Replacements in a nanobody designed against a phage tail assembly protein

The target was a phage tail assembly protein, possibly a single domain of it, with this sequence: MESLLDSMTITLSRPFIIKGESCDTITIREPKLRDRIMFSNDKSGLEERTATMLARLANLEREDLYALPACDYDQIEAAFNELVKHPKDRHQI

The starting nanobody, numbered sequentially rather than by an antibody scheme, was: QVQLQESGGGLVQPGGSLRLSCAASGSISSGSTFGWYRQPPGKQREWVATITHYGKTYYADSVKGRFAISRDNAKNTVYLQMNDLKPEDTAVYYCNAGSFFDNSWGQGTQVTVSS

All structures and effects on binding were computed by prediction, and none was measured.

The first variant put lysine in place of the binder's Thr33 (CDR1), methionine in place of Tyr58 (CDR2), and glutamate and threonine in place of Asn96 and Gly98 (CDR3). Thr33 had hydrogen-bonded to the target's Asn81 and Tyr58 had rested against its Ile93, while Asn96 and Gly98 only grazed its Lys85 and Asn81, respectively. With the binder modified in this way, predicted affinity fell sharply. No reliable pose emerged, so no single replacement could be blamed. The starting design remained the parent sequence, the best so far and the basis for further variants.

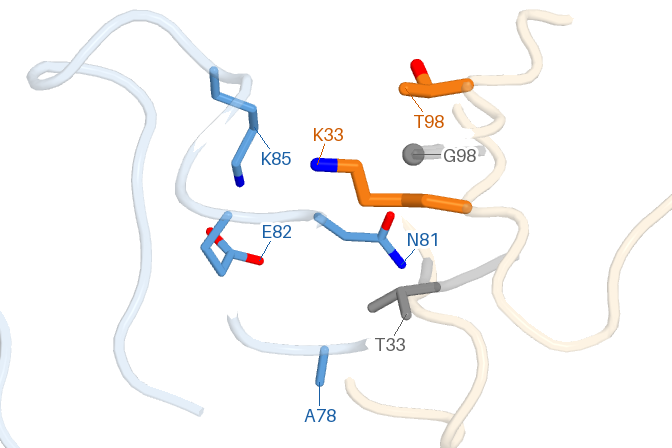
Lysine at binder position 33 and threonine at 98 near the target's Ala78, Asn81, Glu82 and Lys85, with old side chains gray, new ones orange and target residues blue. Only one of the repeated predictions is pictured each time, with dashes for its possible hydrogen bonds; the text follows the consensus of the predictions, so the two can differ.

In CDR2, leucine went in place of His53 and isoleucine in place of Tyr54. The histidine had brushed the target's Asp74 and Glu77, and the tyrosine had lain against Asp74. With this pair, the binder was predicted to bind less avidly, and the parent sequence was kept. Ile54 packed against the target's Cys71 and Asp74, while Leu53 merely skimmed Asp74. A hydrocarbon side chain at 53 probably suited this acidic patch poorly, although the two replacements were not separated.

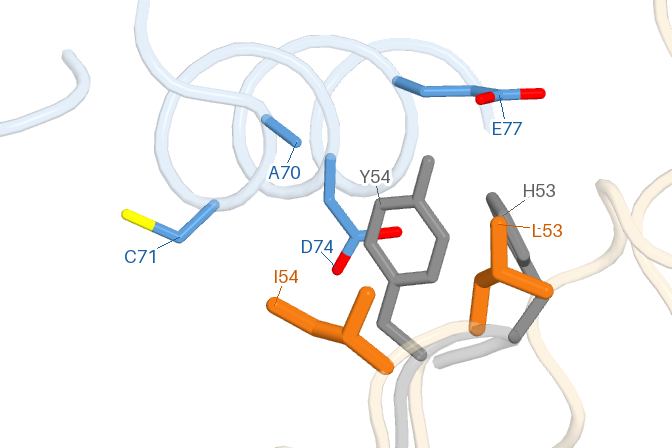
Leucine at binder position 53 and isoleucine at 54 beside the target's Ala70, Cys71, Asp74 and Glu77.

Tyrosine was tried in place of Phe101, a CDR3 residue nestled among the target's Pro31, Asp35, Arg36, Phe39, Met53 and Phe80. As a result, computed affinity was lost, and the phenylalanine stayed. Of those partners Tyr101 kept only Arg36 and Phe39, and the binder's Phe100 shifted from the target's Leu46 toward Pro31 and Arg36. The largely hydrophobic pocket apparently had no place for a hydroxyl, which takes up room and is costly to bury without a hydrogen-bond partner.

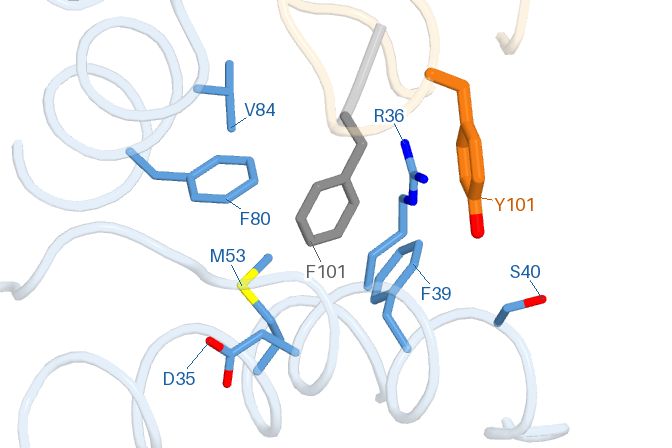
Tyrosine at binder position 101 with the target's Asp35, Arg36, Phe39, Met53 and Phe80.

Alanine was put in place of Thr52 in CDR2, which had touched and hydrogen-bonded to the target's Asp74. The change seemed to do essentially nothing to predicted binding, and it was not carried forward. Ala52 had no lasting contact with the target, while the binder's Phe101 picked up the target's Val84. The hydrogen bond was probably worth little, as is common when water can stand in for the partner.

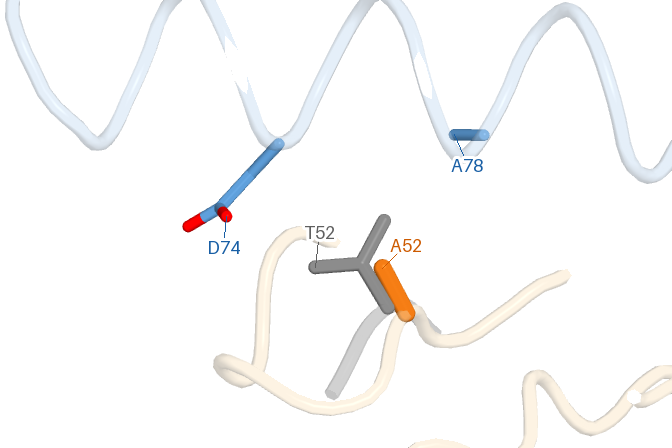
Alanine at binder position 52 near the target's Asp74 and Ala78.

Serine was then introduced in place of Thr33, which had leaned on the target's Asn81 and hydrogen-bonded to it. Through this modification the binder's predicted affinity rose, and the variant became the parent sequence. Ser33 kept the same contacts, but CDR2 rearranged: the binder's Thr52 moved from the target's Asp74 to Ala78, its His53 settled against Glu77, and its Thr50 met His91. Removing a methyl group may have let the neighboring loop seat differently.

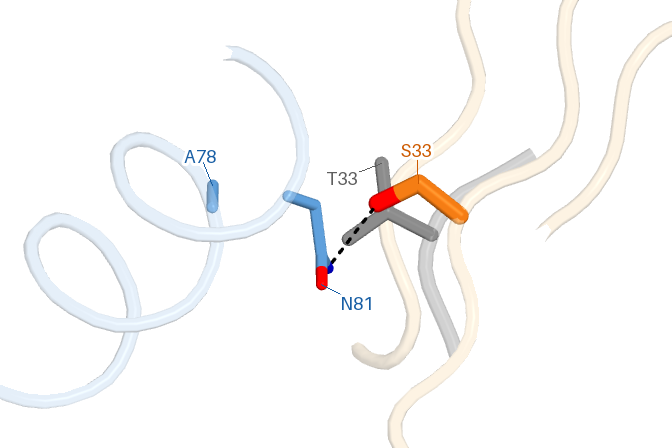
Serine at binder position 33 beside the target's Ala78 and Asn81.

Leucine was placed at CDR3 position 98, where glycine had made no regular contact with the target. With it, the binder was expected to bind far less avidly, and the parent sequence stood. The model found no dependable arrangement of the complex, so contacts offered no explanation. In this sequence the loop may have been unable to accommodate a bulky side chain.

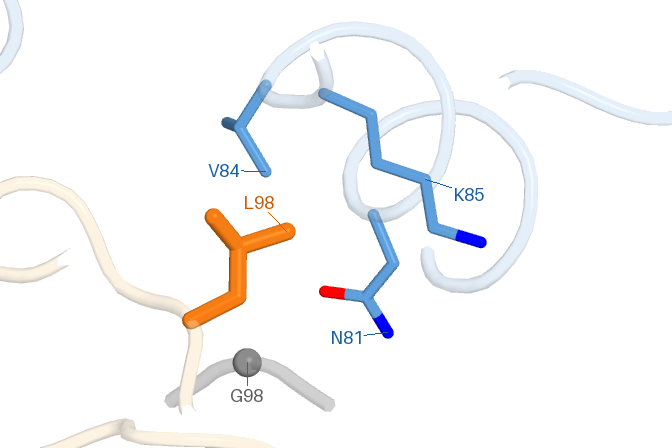
Leucine at binder position 98 near the target's Asn81, Val84 and Lys85.

The next variant had serine in place of the binder's Thr50 and arginine in place of Thr52, CDR2 residues that had packed against the target's His91 and Ala78, respectively. As a result, modelled affinity was lost, and neither was retained. Arg52 formed salt bridges with the target's Asp74 and Glu77, hydrogen-bonded to the Asp74 backbone and still touched Ala78. However, Ser50 scarcely reached His91, and the binder's Ser33 no longer packed against the target's Asn81. The new charge pairs apparently did not make up for looser packing.

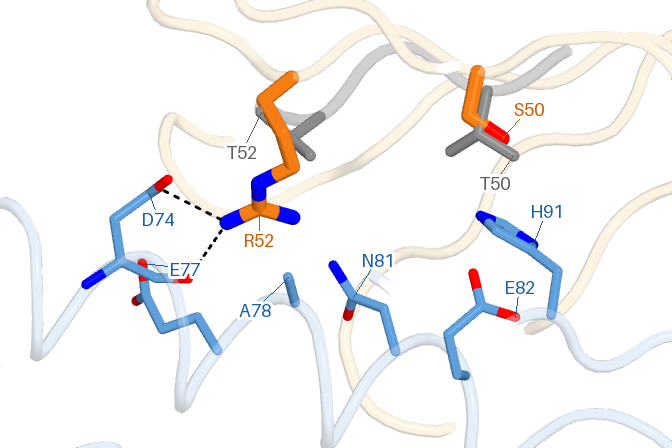
Serine at binder position 50 and arginine at 52 with the target's Asp74, Glu77, Ala78, Asn81 and His91.

Tyrosine in place of Ser33, arginine in place of His53, leucine in place of Tyr54 and arginine in place of Lys56 were tested together. Ser33 had hydrogen-bonded to the target's Asn81 and His53 to its Glu77, Tyr54 had lain on its Asp74, and Lys56 had no consistent partner. The combined change seemed to help predicted binding, and all four replacements entered the parent sequence. Tyr33 lay against the target's Asn81 and Lys85, Arg53 formed a salt bridge with Glu77, and Arg56 hydrogen-bonded to Gln75. Leu54 packed on the target's Ala70 and Asp74, with its backbone hydrogen-bonded to the latter. CDR2 plausibly matched this acidic helical surface better in both charge and shape, but the gain belonged to the set as a whole.

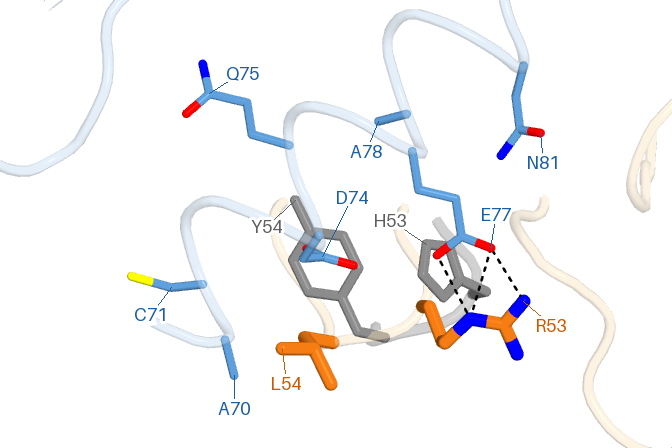
Arginine at binder position 53 and leucine at 54 facing the target's Ala70, Asp74, Gln75 and Glu77.

Leucine alone was then put in place of Arg53, the salt-bridge partner of the target's Glu77. With the binder so modified, its predicted affinity dropped steeply, and the arginine was kept. No trustworthy pose was obtained. Together with the earlier leucine at this position, the result suggested that the target's carboxylate needed a polar, preferably positive, partner here.

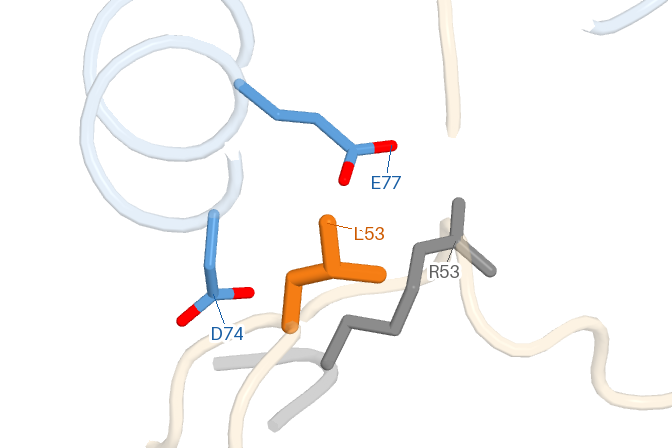
Leucine at binder position 53, with the variant laid onto the earlier design's pose, near the target's Asp74 and Glu77.

Leucine in place of Gly98 was tried again, now in the parent sequence carrying Tyr33 and the altered CDR2, where the glycine still lacked a stable contact. With it, the binder was predicted to bind more avidly, and the replacement was carried forward. Leu98 packed against the target's Asn81, Val84 and Lys85. The binder's Tyr33 moved off Lys85 onto the target's Ala78 and Glu82, hydrogen-bonding to the glutamate, while framework Trp105 left the target's Asp89. Since the same leucine had been so unfavorable before, its value depended on the surrounding sequence. The intervening replacements may have held the binder in a pose that let it fill a gap.

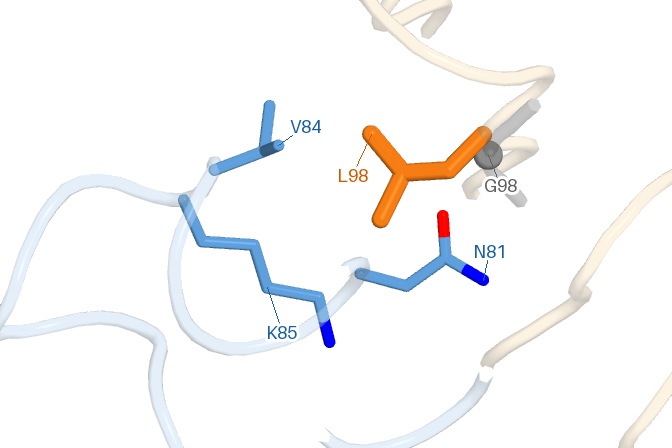
Leucine at binder position 98 with the target's Asn81, Val84 and Lys85.

Another variant had leucine in place of Tyr33 and glutamate in place of Tyr58. Tyr33 had covered the target's Ala78, Asn81 and Glu82, and Tyr58 its His91 and Ile93. As a result, much of the computed affinity was lost, and both tyrosines stayed. The complex could not be modelled with confidence. Losing broad rings, losing the hydrogen bond to Glu82 or adding negative charge near an acidic surface could each have contributed.

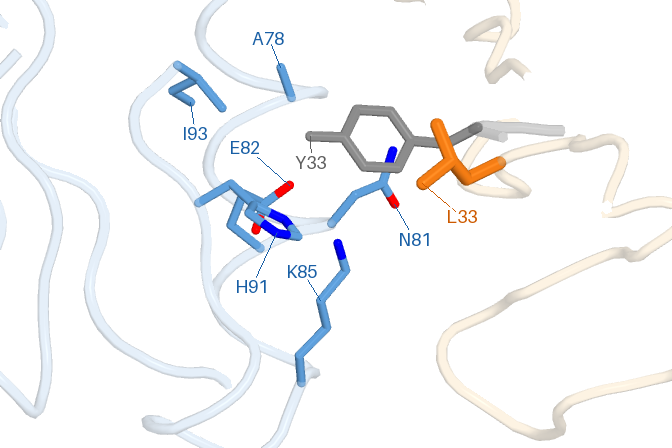
Leucine at binder position 33 near the target's Ala78, Asn81, Glu82 and Lys85.

Arginine went in place of Ser32 in CDR1 and phenylalanine in place of Ser99 in CDR3, neither serine having steadily touched the target. The change seemed to help in the prediction, and this variant became the parent sequence. Arg32 reached the target's Glu47 in a salt bridge, whereas Phe99 found no lasting partner. The binder's Tyr58 also gained a hydrogen bond to the target's Gln75, and Trp105 returned to Asp89. The salt bridge was the most direct explanation, though Phe99 might have contributed by shaping its loop.

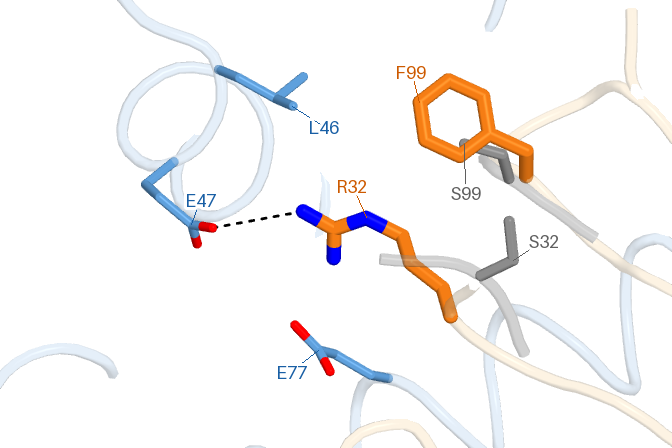
Arginine at binder position 32 and phenylalanine at 99 with the target's Leu46, Glu47 and Glu77.

Serine in place of Tyr33 was combined with glycine in place of Asp102 in CDR3. The tyrosine had spanned the target's Ala78, Asn81 and Glu82, and the aspartate had only grazed its Arg36. Through this modification, predicted affinity fell a long way, and the parent sequence was retained. Ser33 offered just a hydrogen bond to Asn81, Gly102 made no steady contact, and the binder's Leu54 lost the target's Ala70 and its backbone bond to Asp74. Serine had served well earlier, but the interface may since have come to rely on the larger ring. Glycine could also have loosened CDR3.

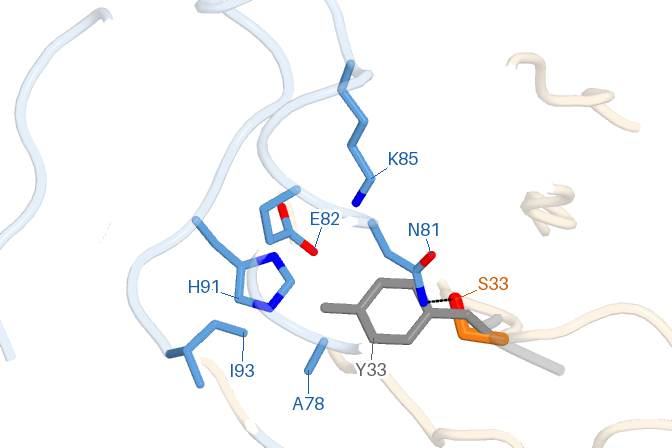
Serine at binder position 33 near the target's Ala78, Asn81, Glu82 and Lys85.

Glycine in place of Asp102 was also paired with phenylalanine in place of Tyr33, which removed the hydroxyl that had bonded to the target's Glu82. With these, the binder was expected to bind much less avidly, and neither was adopted. Phe33 lay on the target's Glu77, Ala78 and Asn81, away from Glu82, and the binder's Thr50, Leu54 and Arg56 gave up contacts with the target's His91, Asp74 and Gln75, respectively. The hydroxyl may have anchored the ring, but because both variants shared Gly102, the glycine could equally have driven both losses.

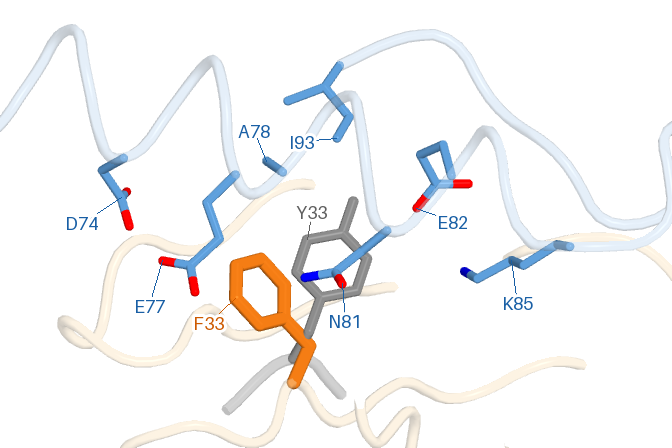
Phenylalanine at binder position 33 with the target's Glu77, Ala78, Asn81 and Glu82.

Arginine was tested in place of Phe101, which sat against the target's Pro31, Arg36, Phe39, Met53 and Phe80. As a result, predicted affinity was greatly reduced, and the parent sequence was unchanged. No credible pose was found. A positive charge was probably hard to bury in a hydrophobic pocket bordered by Arg36, in line with the milder penalty for tyrosine there.

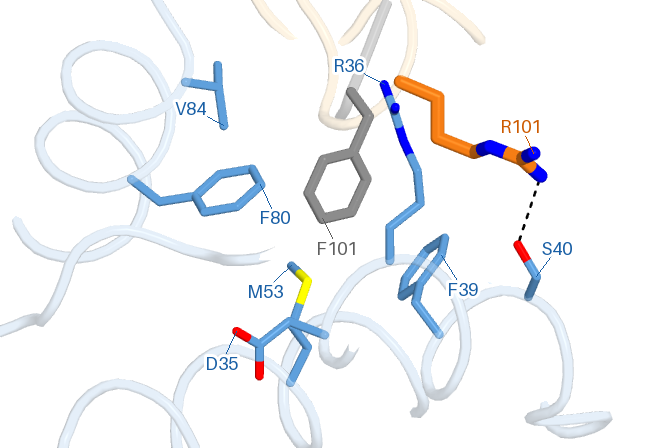
Arginine at binder position 101 near the target's Arg36, Phe39, Met53 and Phe80.

A further variant carried leucine in place of Tyr33, valine in place of Leu54, methionine in place of Leu98 and glutamine in place of Phe100. On the target, Tyr33 had touched Ala78, Asn81 and Glu82, Leu54 had touched Ala70 and Asp74, Leu98 had touched Asn81, Val84 and Lys85, and Phe100 had touched Phe39, Leu46 and Thr50. The change seemed to hurt predicted binding badly and was discarded. Leu33 lost the target's Glu82, Val54 hardly reached Asp74, Met98 lost Val84, and Gln100 kept only Phe39. Packing thinned at every altered position, so the cost was probably shared.

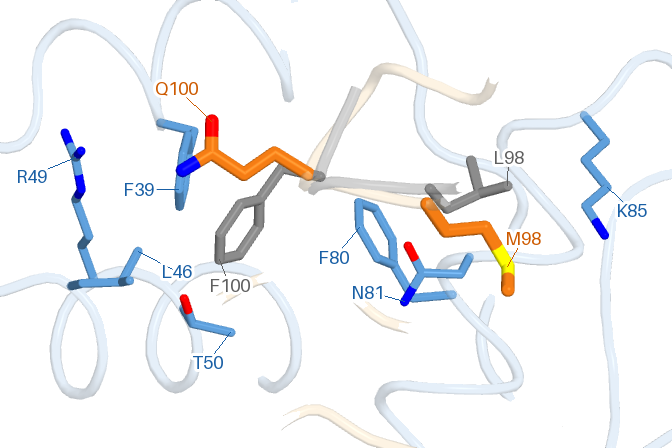
Glutamine at binder position 100 and methionine at 98 with the target's Phe39, Leu46, Thr50, Asn81 and Lys85.

The best design overall carried Arg32, Tyr33, Arg53, Leu54, Arg56, Leu98 and Phe99. It had a confidently modelled interface and was predicted to bind far better than the starting design. Its sequence was: QVQLQESGGGLVQPGGSLRLSCAASGSISSGRYFGWYRQPPGKQREWVATITRLGRTYYADSVKGRFAISRDNAKNTVYLQMNDLKPEDTAVYYCNALFFFDNSWGQGTQVTVSS

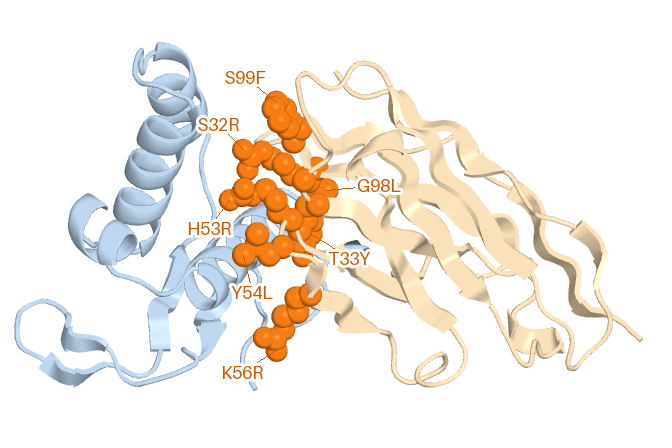
The whole final complex, with the target pale blue, the binder pale orange and the side chains that differ from the start as orange spheres.

The predictions favored a hydrophobic CDR3 anchor: Phe101 in the pocket around the target's Phe39, Met53 and Phe80, with Phe100 alongside on its Phe39, Leu46 and Thr50. Leu98 against the target's Val84 helped only once the binder's positions 33, 53, 54 and 56 had changed. Positive side chains suited particular target glutamates, most clearly Arg53 at Glu77 and probably Arg32 at Glu47. Along the target's Ala70 to Glu82 stretch, the favored design used Leu54, Arg56 and a Tyr33 able both to pack and to hydrogen-bond, though none was tested alone. The binder's Thr50 and Tyr58 covered the target's His91, and its framework residues Tyr37, Arg45, Trp47 and Trp105, never varied, met the target's Lys85, Asp89 and His91.

The predictions disfavored a hydroxyl or positive charge at binder position 101, leucine at 53, and the combinations that removed Tyr33, including those with glycine at 102. The Thr52 hydrogen bond appeared dispensable where it was tested, and extra salt bridges from that position brought no net gain when nearby packing was lost.